# Side-chain chemistry at a nanobody interface with a sugar kinase

The site on this sugar kinase, from an unclassified Romboutsia, posed a mixed chemical problem. Hydrophobic side chains lay beside charged ones and exposed backbone, so a binder had to cover nonpolar surface while supplying partners for the polar groups it buried. The binder was a 117-residue nanobody, numbered here sequentially along its chain. All structures and binding effects were computed predictions, and none was measured experimentally.

Target sequence, possibly a single domain of the kinase: MSEANNKKVLGFGEVMLRLIPPNNKKIIQSNSFEAIYGGGEANVIASLSCFGHKTKFATKLPDNSLGDKVIRDLKGFDIDTSSVVRGEGRLGIYFSEIGHGYRSTEVIYDRKYSAISMANKEEFDIKSMLKDVSLVHMSGITPALSKELYNLVIDIAKHCKENGILVSLDSNYRAKLWSLEEAKGFLEKVLPYVDIAFLGKL

Starting nanobody: QVQLQESGGGLVQAGGSLRLSCKASGIDIKYLLMTWYRQAPGKERELVALISTDDDTITVDSVKGRFTISRDNVQNTVYLEMNNLKPEDTAVYYCNAFDSSRGAFYWGQGTQVTVSS

This is the structural model for those sequences.
């Protein structure tokens, strides 16, 4: 067995509650919603788990029933949640319509001031988080959420470089979160530590 | 104690304008999903417009282009600017807040809007 087969792939980022109108309804038409987890980094990790990789996810969730729901959903994919931090705050939420035929679709974000976006980087024990990890996956969304998370992403990448852990990064630019200049500035700082890059349209 | 207080309703001629306000106390609206609903006599309450913590908005098709939801987090107030009012806009308008950190909904008492033809 290779060393990589004994270790986990870690994702780090925000996990949100995704609310989907049932029966292809518009958000404004629906009295109910199907609830699942959502988040770019978490979706990648869930996919890897489905392909048989050992996986882990780190984030911060509110200490309430919505945070419990996210943990339950991640565990349902056999994702190791031991490095999830719990505390005060709200869970980020987004509403998304499923497109069908000629209908336009809408996505409504309700994610400002989430527990993870307001977290201090010292709430995360990087050494403990990465102990049994061979690859870390992150994206450009997370450093755009706050200065603390910007610095934490860089610190994680540096620790990985120092300890032979591979770093995967999806640039994942979001104009609503920060400017293109800020995103490019981040990439210049982090790319020296990145082994696998997904640098779509920047 | 959380309270929402609507104001700014009244009688207006068709084609006129009104600005509704929803002042919150006991909670900070910057953390909340804020919604305007309305209920006409004999009809079910319907969503009119919402604004998220990210300032993403939805407006129902019948009022799109005429009504605008906004918020002032410093004044702790949500607004509904209503232009080119029509008799079918006559209803009681309600402010609603959703606090996802507590799983709680809050409702105002409503304010009457009457549009004469």
């Amino acid at each position: 067995m290779s060393e990589a087969n004994n270790k986990k792939v870690l994702g780090f980022g925000e996990v949100m509650l995704r609310l989907i109108p049932p029966n292809n309804k518009k958000i404004i038409q629906s009295n109910s919603f199907e609830a699942i987890y959502g988040g770019g980094e978490a979706n990648v990790i869930a996919s890897l788990s489905c392909f048989g990789h050992k996986t882990k996810f780190a984030t911060k969730l509110p200490d309430n029933s919505l945070g419990d729901k996210v943990i339950r959903d991640l565990k349902g994919f056999d994702i190791d949640t031991s490095s999830v931090v719990r505390g005060e705050g709200r869970l980020g939420i987004y509403f998304s319509e499923i497109g069908h035929g000629y209908r336009s679709t809408e996505v409504i974000y309700d994610r400002k001031y989430s527990a993870i976006s307001m977290a201090n980087k010292e709430e995360f024990d990087i050494k403990s988080m990465l102990k049994d990890v061979s690859l870390v996956h992150m994206s450009g969304i997370t450093p755009a959420l706050s200065k603390e998370l910007y610095n934490l992403v860089i610190d994680i990448a540096k620790h990985c470089k120092e300890n032979g852990i591979l770093v995967s990064l999806d640039s994942n630019y979001r104009a609503k979160l920060w400017s293109l200049e800020e995103a490019k500035g981040f990439l210049e700082k982090v790319l020296p530590y990145v082994d696998i890059a997904f640098l779509g349209k920047l | 104690q959380v309270q929402l207080q609507e104001s700014g309703g009244g009688l207006v001629q068709a084609g006129g304008s009104l600005r509704l306000s929803c002042k919150a106390s006991g909670i900070d609206i910057k953390y909340l999903l804020m919604t305007w609903y309305r209920q006409a006599p004999g009809k079910e309450r319907e969503l009119v417009a919402l604004i998220s913590t990210d300032d993403d908005t939805i407006t129902v098709d019948s009022v799109k282009g005429r009504f605008t939801i906004s918020r002032d987090n410093v004044q702790n107030t949500v607004y509904l600017e209503m232009n080119n009012l029509k008799p079918e806009d006559t209803a009681v308008y309600y402010c609603n807040a959703f606090d996802s950190s507590r799983g709680a909904f809050y409702w105002g008492q409503g304010t009457q809007v009457t549009v004469s033809s």

In each trial, a script mutated the best design so far, called the incumbent. Mutated residues belong to the nanobody, and the partners named for them belong to the target.

1. The first trial combined Tyr31Lys in CDR1 with Thr53Trp in CDR2. Tyr31 had rested against target Tyr113, while Thr53 had hydrogen-bonded to Asp110 and the backbone of Arg111 and Lys112. The pair was predicted to weaken binding greatly, and no reliable pose emerged. Tryptophan probably fitted poorly in threonine's polar niche, although losing the aromatic contact may also have mattered.

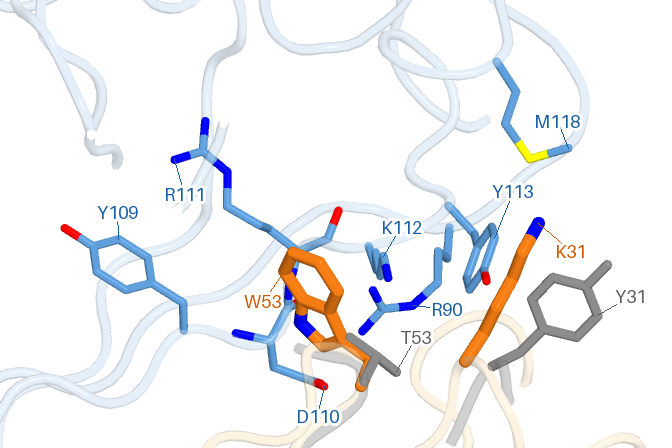
Tyr31Lys and Thr53Trp overlaid on the earlier pose near target Asp110 and Tyr113, with old side chains gray, new ones orange and target residues blue. In every panel, a dashed line is a polar contact in that particular model; the discussion ignores those that don't recur across predictions.

2. Asp56His and Thr57Ile altered adjacent CDR2 positions. Asp56 had lain against target Ile108, hydrogen-bonded to the Tyr109 backbone and formed a salt bridge with Lys176; Thr57 had only grazed Ile108. Predicted binding weakened sharply. The variant could not be placed with confidence, but removal of the charge facing Lys176 was a plausible cause.

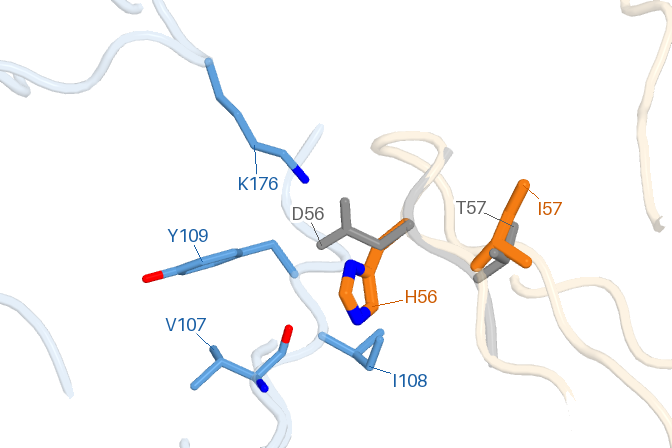
Asp56His and Thr57Ile overlaid on the earlier pose near target Ile108, Tyr109 and Lys176.

3. Lys30Arg in CDR1 was paired with Ser101His in CDR3. Lys30 had contacted target Tyr113, and Ser101 had leaned on Arg90 while its backbone hydrogen-bonded to Asn64. These mutations were predicted to weaken binding, and the pose became uncertain. Both enlarged a side chain, so crowding at either position was possible.

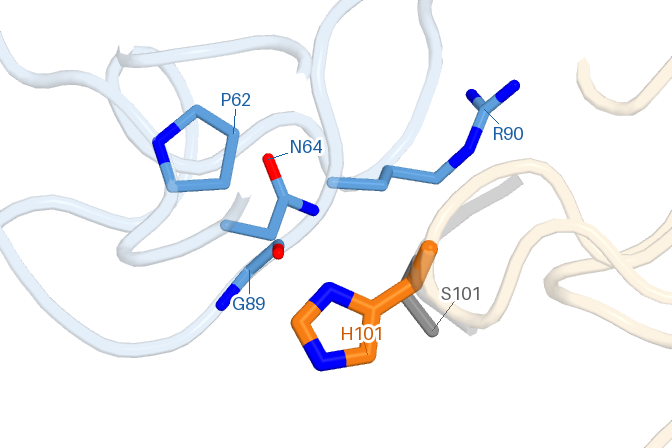
Ser101His beside target Asn64, Gly89 and Arg90.

4. Asp56Thr and Ser101Asp revisited the partners of target Lys176 and of Asn64 and Arg90, respectively. A large weakening of binding was predicted, with no dependable pose. Although Asp101 might in principle have paired with Arg90, threonine could not reproduce the salt bridge to Lys176, again suggesting a need for the acid at position 56.

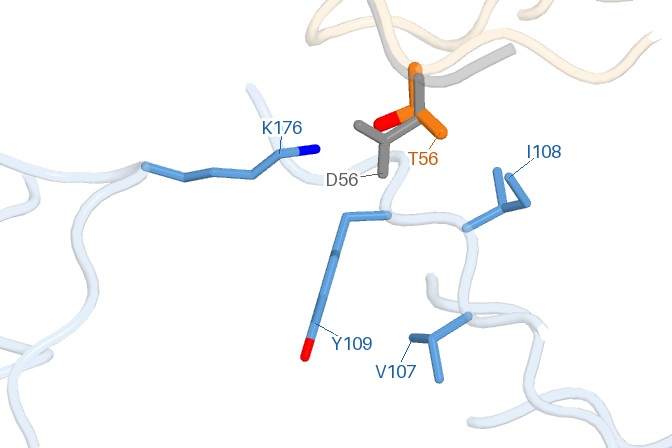
Asp56Thr overlaid on the earlier pose near target Ile108, Tyr109 and Lys176.

5. Ser52Asn and Asp54Asn introduced amides into CDR2. Ser52 had hydrogen-bonded to the target's Tyr109 backbone and touched Asp110. Asp54 had contacted Tyr109 and Arg111 and bonded to the backbone of Arg111 and Lys112, despite lying near the like-charged Asp110. The variant was predicted to bind much more weakly and had no credible pose. Any relief of repulsion may have been outweighed by extra bulk at position 52 or a poorer hydrogen-bond acceptor at 54.

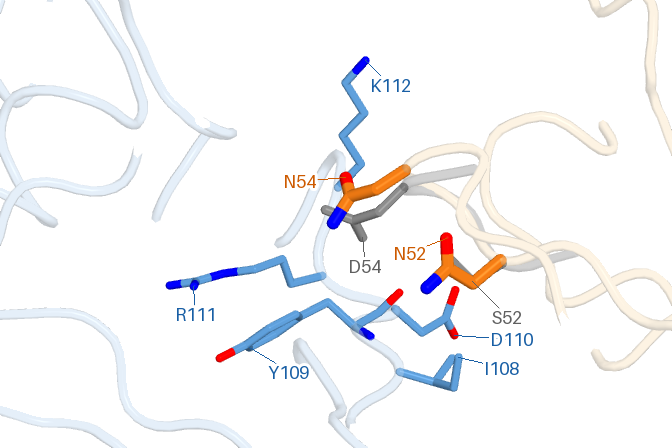
Ser52Asn and Asp54Asn overlaid on the earlier pose along target Tyr109 to Lys112.

6. Lys30Arg and Leu33Met changed the CDR1 residues lying against target Tyr113 and Phe95, respectively. Together they were predicted to weaken binding severely, leaving the pose unresolved. Flexible methionine may have covered Phe95 less well than leucine. Arg30 had now appeared in two weaker variants, but never alone.

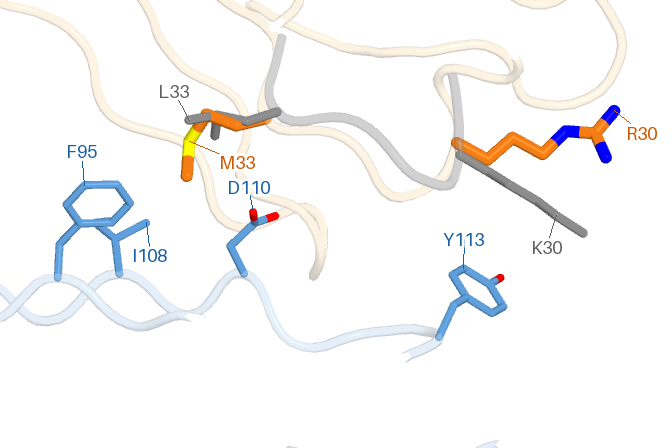
Lys30Arg and Leu33Met overlaid on the earlier pose near target Phe95 and Tyr113.

7. Thr53Ser and Ile58Tyr both fell in CDR2. Thr53 had bonded to target Asp110 through Lys112, and Ile58 had nestled among Ile27, Ile28 and Ile108. The prediction was for far weaker binding, without a trustworthy pose. Serine retained a hydroxyl but lacked threonine's methyl group, while tyrosine may have been too large for the isoleucine cluster.

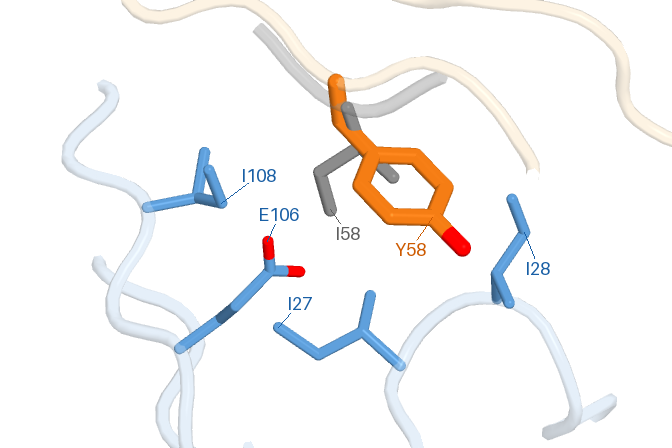
Ile58Tyr overlaid on the earlier pose near target Ile27, Ile28 and Ile108.

8. Lys30Leu accompanied Thr53Trp, replacing the contact with target Tyr113 and the hydrogen-bonding side chain at Asp110. Binding was predicted to weaken markedly, and no pose could be assigned confidently. The result resembled the first trial, making their shared tryptophan the likelier cause.

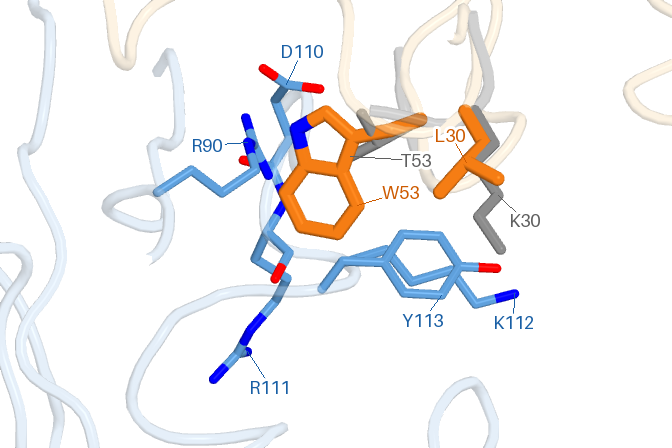
Lys30Leu and Thr53Trp overlaid on the earlier pose near target Asp110 and Tyr113.

9. Thr57Ile was combined with Ser100Thr in CDR3. Thr57 had brushed target Ile108, and Ser100 had hydrogen-bonded to Arg90. The combination was predicted to strengthen binding and became the incumbent. Thr100 packed against Leu66, Leu91 and Ile93 and hydrogen-bonded to the Leu91 backbone, while its own backbone bonded to Asn64. Elsewhere, nanobody Phe98 reached target Ile93 and Thr53 reached Arg90, though Lys30 lost Tyr113 and Asp54 no longer packed against Arg111. Since Ile57 remained peripheral, the gain probably came from adding a methyl group at position 100 while keeping the hydroxyl. Its acceptance here also pointed to Asp56His as the liability in trial 2.

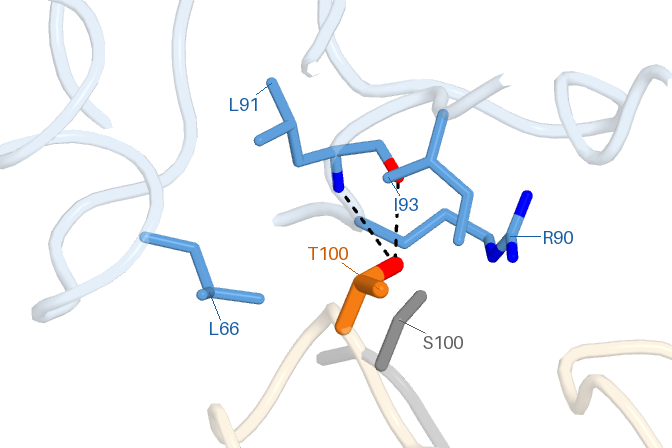
Ser100Thr beside target Leu66, Arg90, Leu91 and Ile93.

10. Ser52Asp and Thr100Asp replaced the hydroxyl residues at the target's Tyr109 backbone and at its Leu66, Leu91 and Ile93 patch. They were predicted to weaken binding greatly, and the pose was indeterminate. Asp52 would probably have been repelled by Asp110, and Asp100 would have brought charge against nonpolar surface.

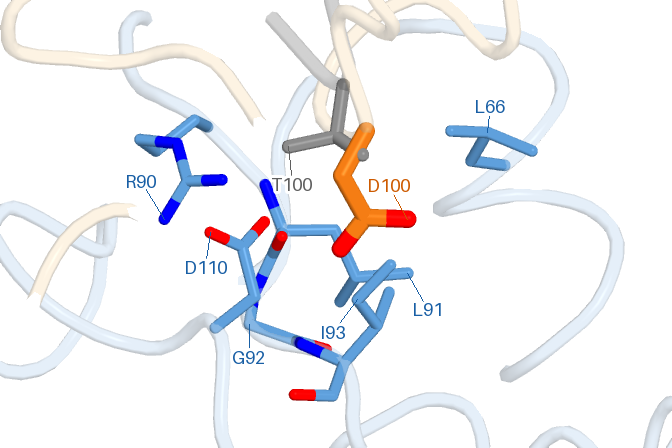
Thr100Asp overlaid on the earlier pose near target Leu66, Leu91 and Ile93.

11. Ile58Ala shortened the residue contacting target Ile27, Ile28 and Ile108, while Ser101Thr added a methyl group beside Asn64 and Arg90. Predicted binding was essentially unchanged, and the incumbent stood. Ala58 reached only Ile108, Thr101 kept serine's contacts, and nanobody Thr53 stopped packing against target Arg90. The contacts did not explain why these losses cost so little.

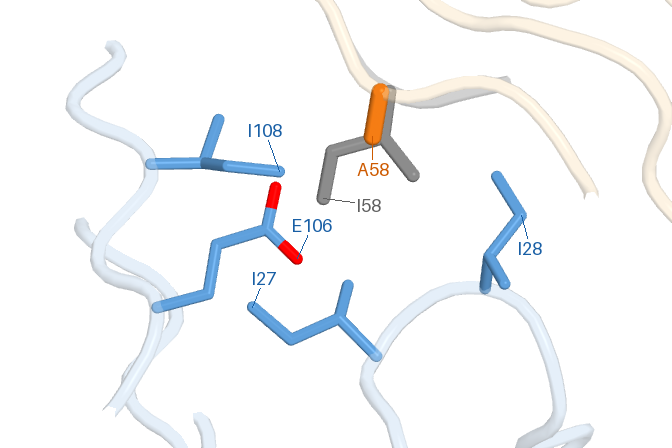
Ile58Ala beside target Ile27, Ile28 and Ile108.

12. Ser52Arg was tested with Gly103Ile in CDR3. Ser52 had bonded to the target's Tyr109 backbone, whereas Gly103 had scarcely touched Asn64 and Leu66. Much weaker binding was predicted, with no convincing pose. Arginine offered a charge complementary to Asp110 but probably lacked room, and isoleucine may also have crowded CDR3.

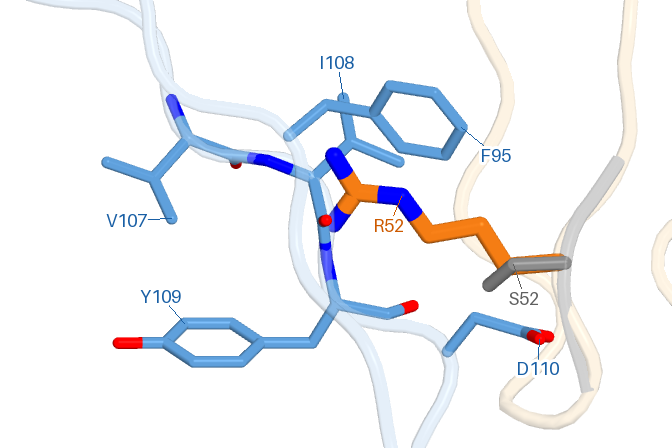
Ser52Arg overlaid on the earlier pose near target Phe95, Tyr109 and Asp110.

13. Ile58Leu and Ser101Gly returned to the positions facing the target's isoleucine cluster and its Asn64 and Arg90. This pair was predicted to strengthen binding and was carried forward. Leu58 retained Ile27, Ile28 and Ile108 and also reached Glu106. Gly101 relinquished Arg90 but preserved the backbone bond to Asn64. Nanobody Lys30 regained target Tyr113, and Thr53 packed against Lys112. Leucine's different branching or glycine's conformational freedom could have improved the fit; their effects were not separated.

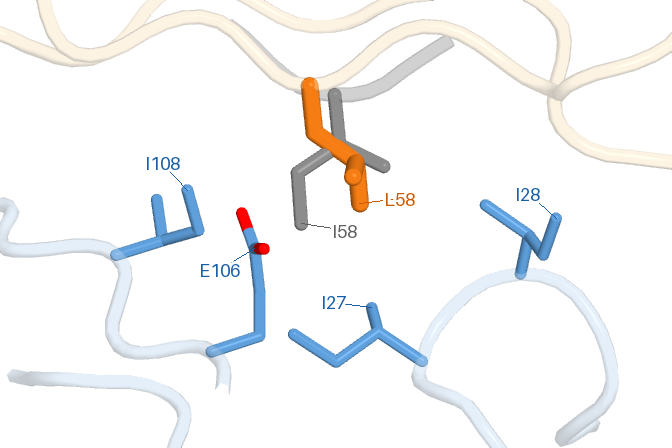
Ile58Leu beside target Ile27, Ile28, Glu106 and Ile108.

14. Asp54Ile and Phe98Ile placed isoleucine in CDR2 and CDR3. Asp54 had hydrogen-bonded to the backbone of target Arg111 and Lys112, and Phe98 had rested on Ile93. Binding was predicted to weaken substantially, and no secure pose was found. Isoleucine's side chain could not accept aspartate's hydrogen bonds, and at position 98 it may have fallen short of Ile93.

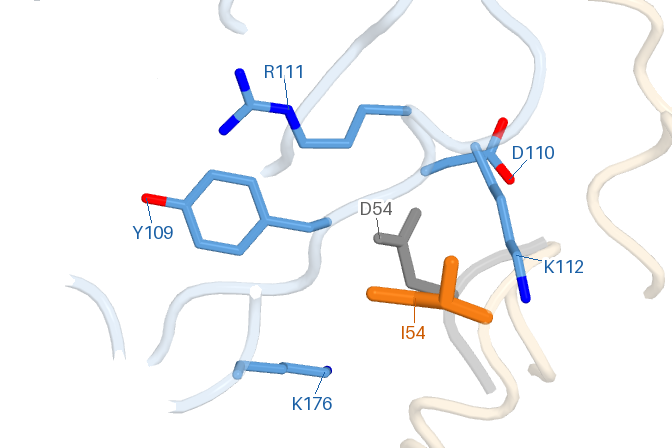
Asp54Ile overlaid on the earlier pose near target Asp110, Arg111 and Lys112.

15. Gly103Ala and Ala104Arg altered neighboring CDR3 residues. Gly103 had lain at the fringe of target Asn64 and Leu66, and Ala104 had made no persistent contact. The mutations were predicted to strengthen binding, and both entered the incumbent. Ala103 packed against Asn64 and Leu66, whereas Arg104 still had no steady partner; a salt bridge between nanobody Asp61 and target Lys26 disappeared. The alanine methyl probably filled a small gap, although an indirect contribution from arginine remained possible.

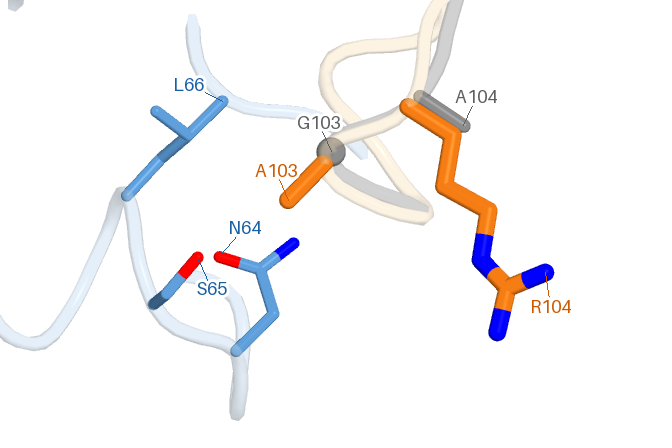
Gly103Ala and Ala104Arg near target Asn64, Ser65 and Leu66.

16. Thr100Val and Gly101His came next. Thr100 had packed against target Leu66, Leu91 and Ile93 and hydrogen-bonded to Arg90 and the Leu91 backbone, and both residues had bonded to Asn64 through their backbones. A pronounced weakening of binding was predicted. Val100 kept only Ile93, and His101 bonded to the Gly89 backbone instead of Asn64. Nanobody Asp54 gained packing on target Asp110 and Arg111, but Tyr31 lost its backbone bond to Arg90, Thr53 its packing on Lys112, and Ala103 its contact with Asn64. Valine resembles threonine in shape, so the missing hydroxyl, histidine's bulk or both probably displaced the loop.

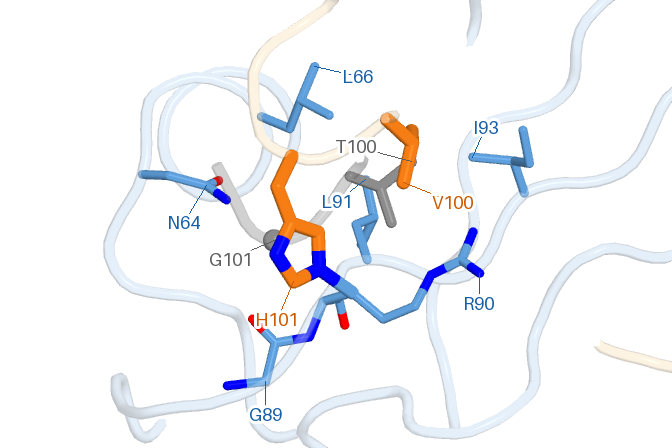
Thr100Val and Gly101His near target Asn64, Gly89, Leu91 and Ile93.

17. Ser52His and Thr53Ile replaced adjacent CDR2 hydroxyl residues. Ser52 had bonded to the target's Tyr109 backbone, and Thr53 to Arg90, Asp110 and the backbone of Arg111 and Lys112. The variant was predicted to bind far more weakly and lacked a reliable pose. Larger side chains without hydroxyls probably disrupted this compact network.

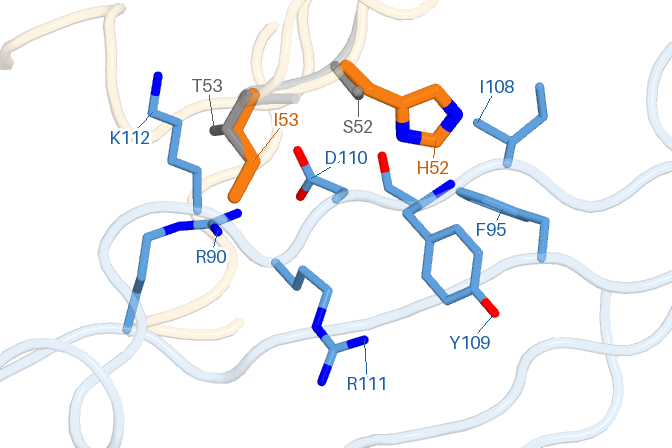
Ser52His and Thr53Ile overlaid on the earlier pose near target Arg90 and Tyr109 to Lys112.

The best design was the incumbent from trial 15, carrying Thr57Ile, Ile58Leu, Ser100Thr, Ser101Gly, Gly103Ala and Ala104Arg. It was predicted to bind much more strongly than the starting nanobody, although confidence in its modelled interface was only moderate.

Final nanobody: QVQLQESGGGLVQAGGSLRLSCKASGIDIKYLLMTWYRQAPGKERELVALISTDDDILTVDSVKGRFTISRDNVQNTVYLEMNNLKPEDTAVYYCNAFDTGRARFYWGQGTQVTVSS

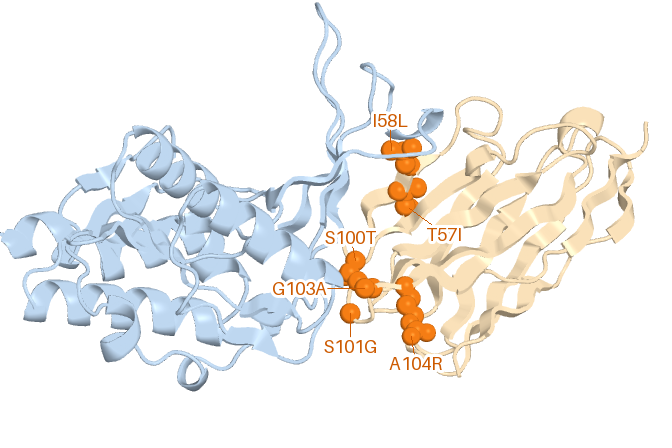
The final complex, with the target pale blue, the nanobody pale orange and side chains differing from the start shown as orange spheres.

Because mutations came in pairs, preferences at single positions remained inferences. The predictions favored keeping the polar core of CDR2: small hydroxyl residues, Ser52 and Thr53, against target Tyr109 to Lys112, Asp54 at that segment's backbone, and Asp56 opposite Lys176. Around this core, nanobody Tyr31 covered target Tyr113, Leu33 covered Phe95, and Phe98 covered Ile93. An aliphatic residue at position 58, leucine in the best design, suited the target's isoleucine cluster.

In CDR3, the predictions favored threonine at position 100, where it could both pack and hydrogen-bond, a small residue at 101 that preserved the backbone bond to target Asn64, and alanine at 103 against Leu66. They disfavored variants that enlarged position 52, replaced Thr53, removed either CDR2 acid at 54 or 56, stripped the hydroxyl from position 100, or put bulky side chains at 101 or 103.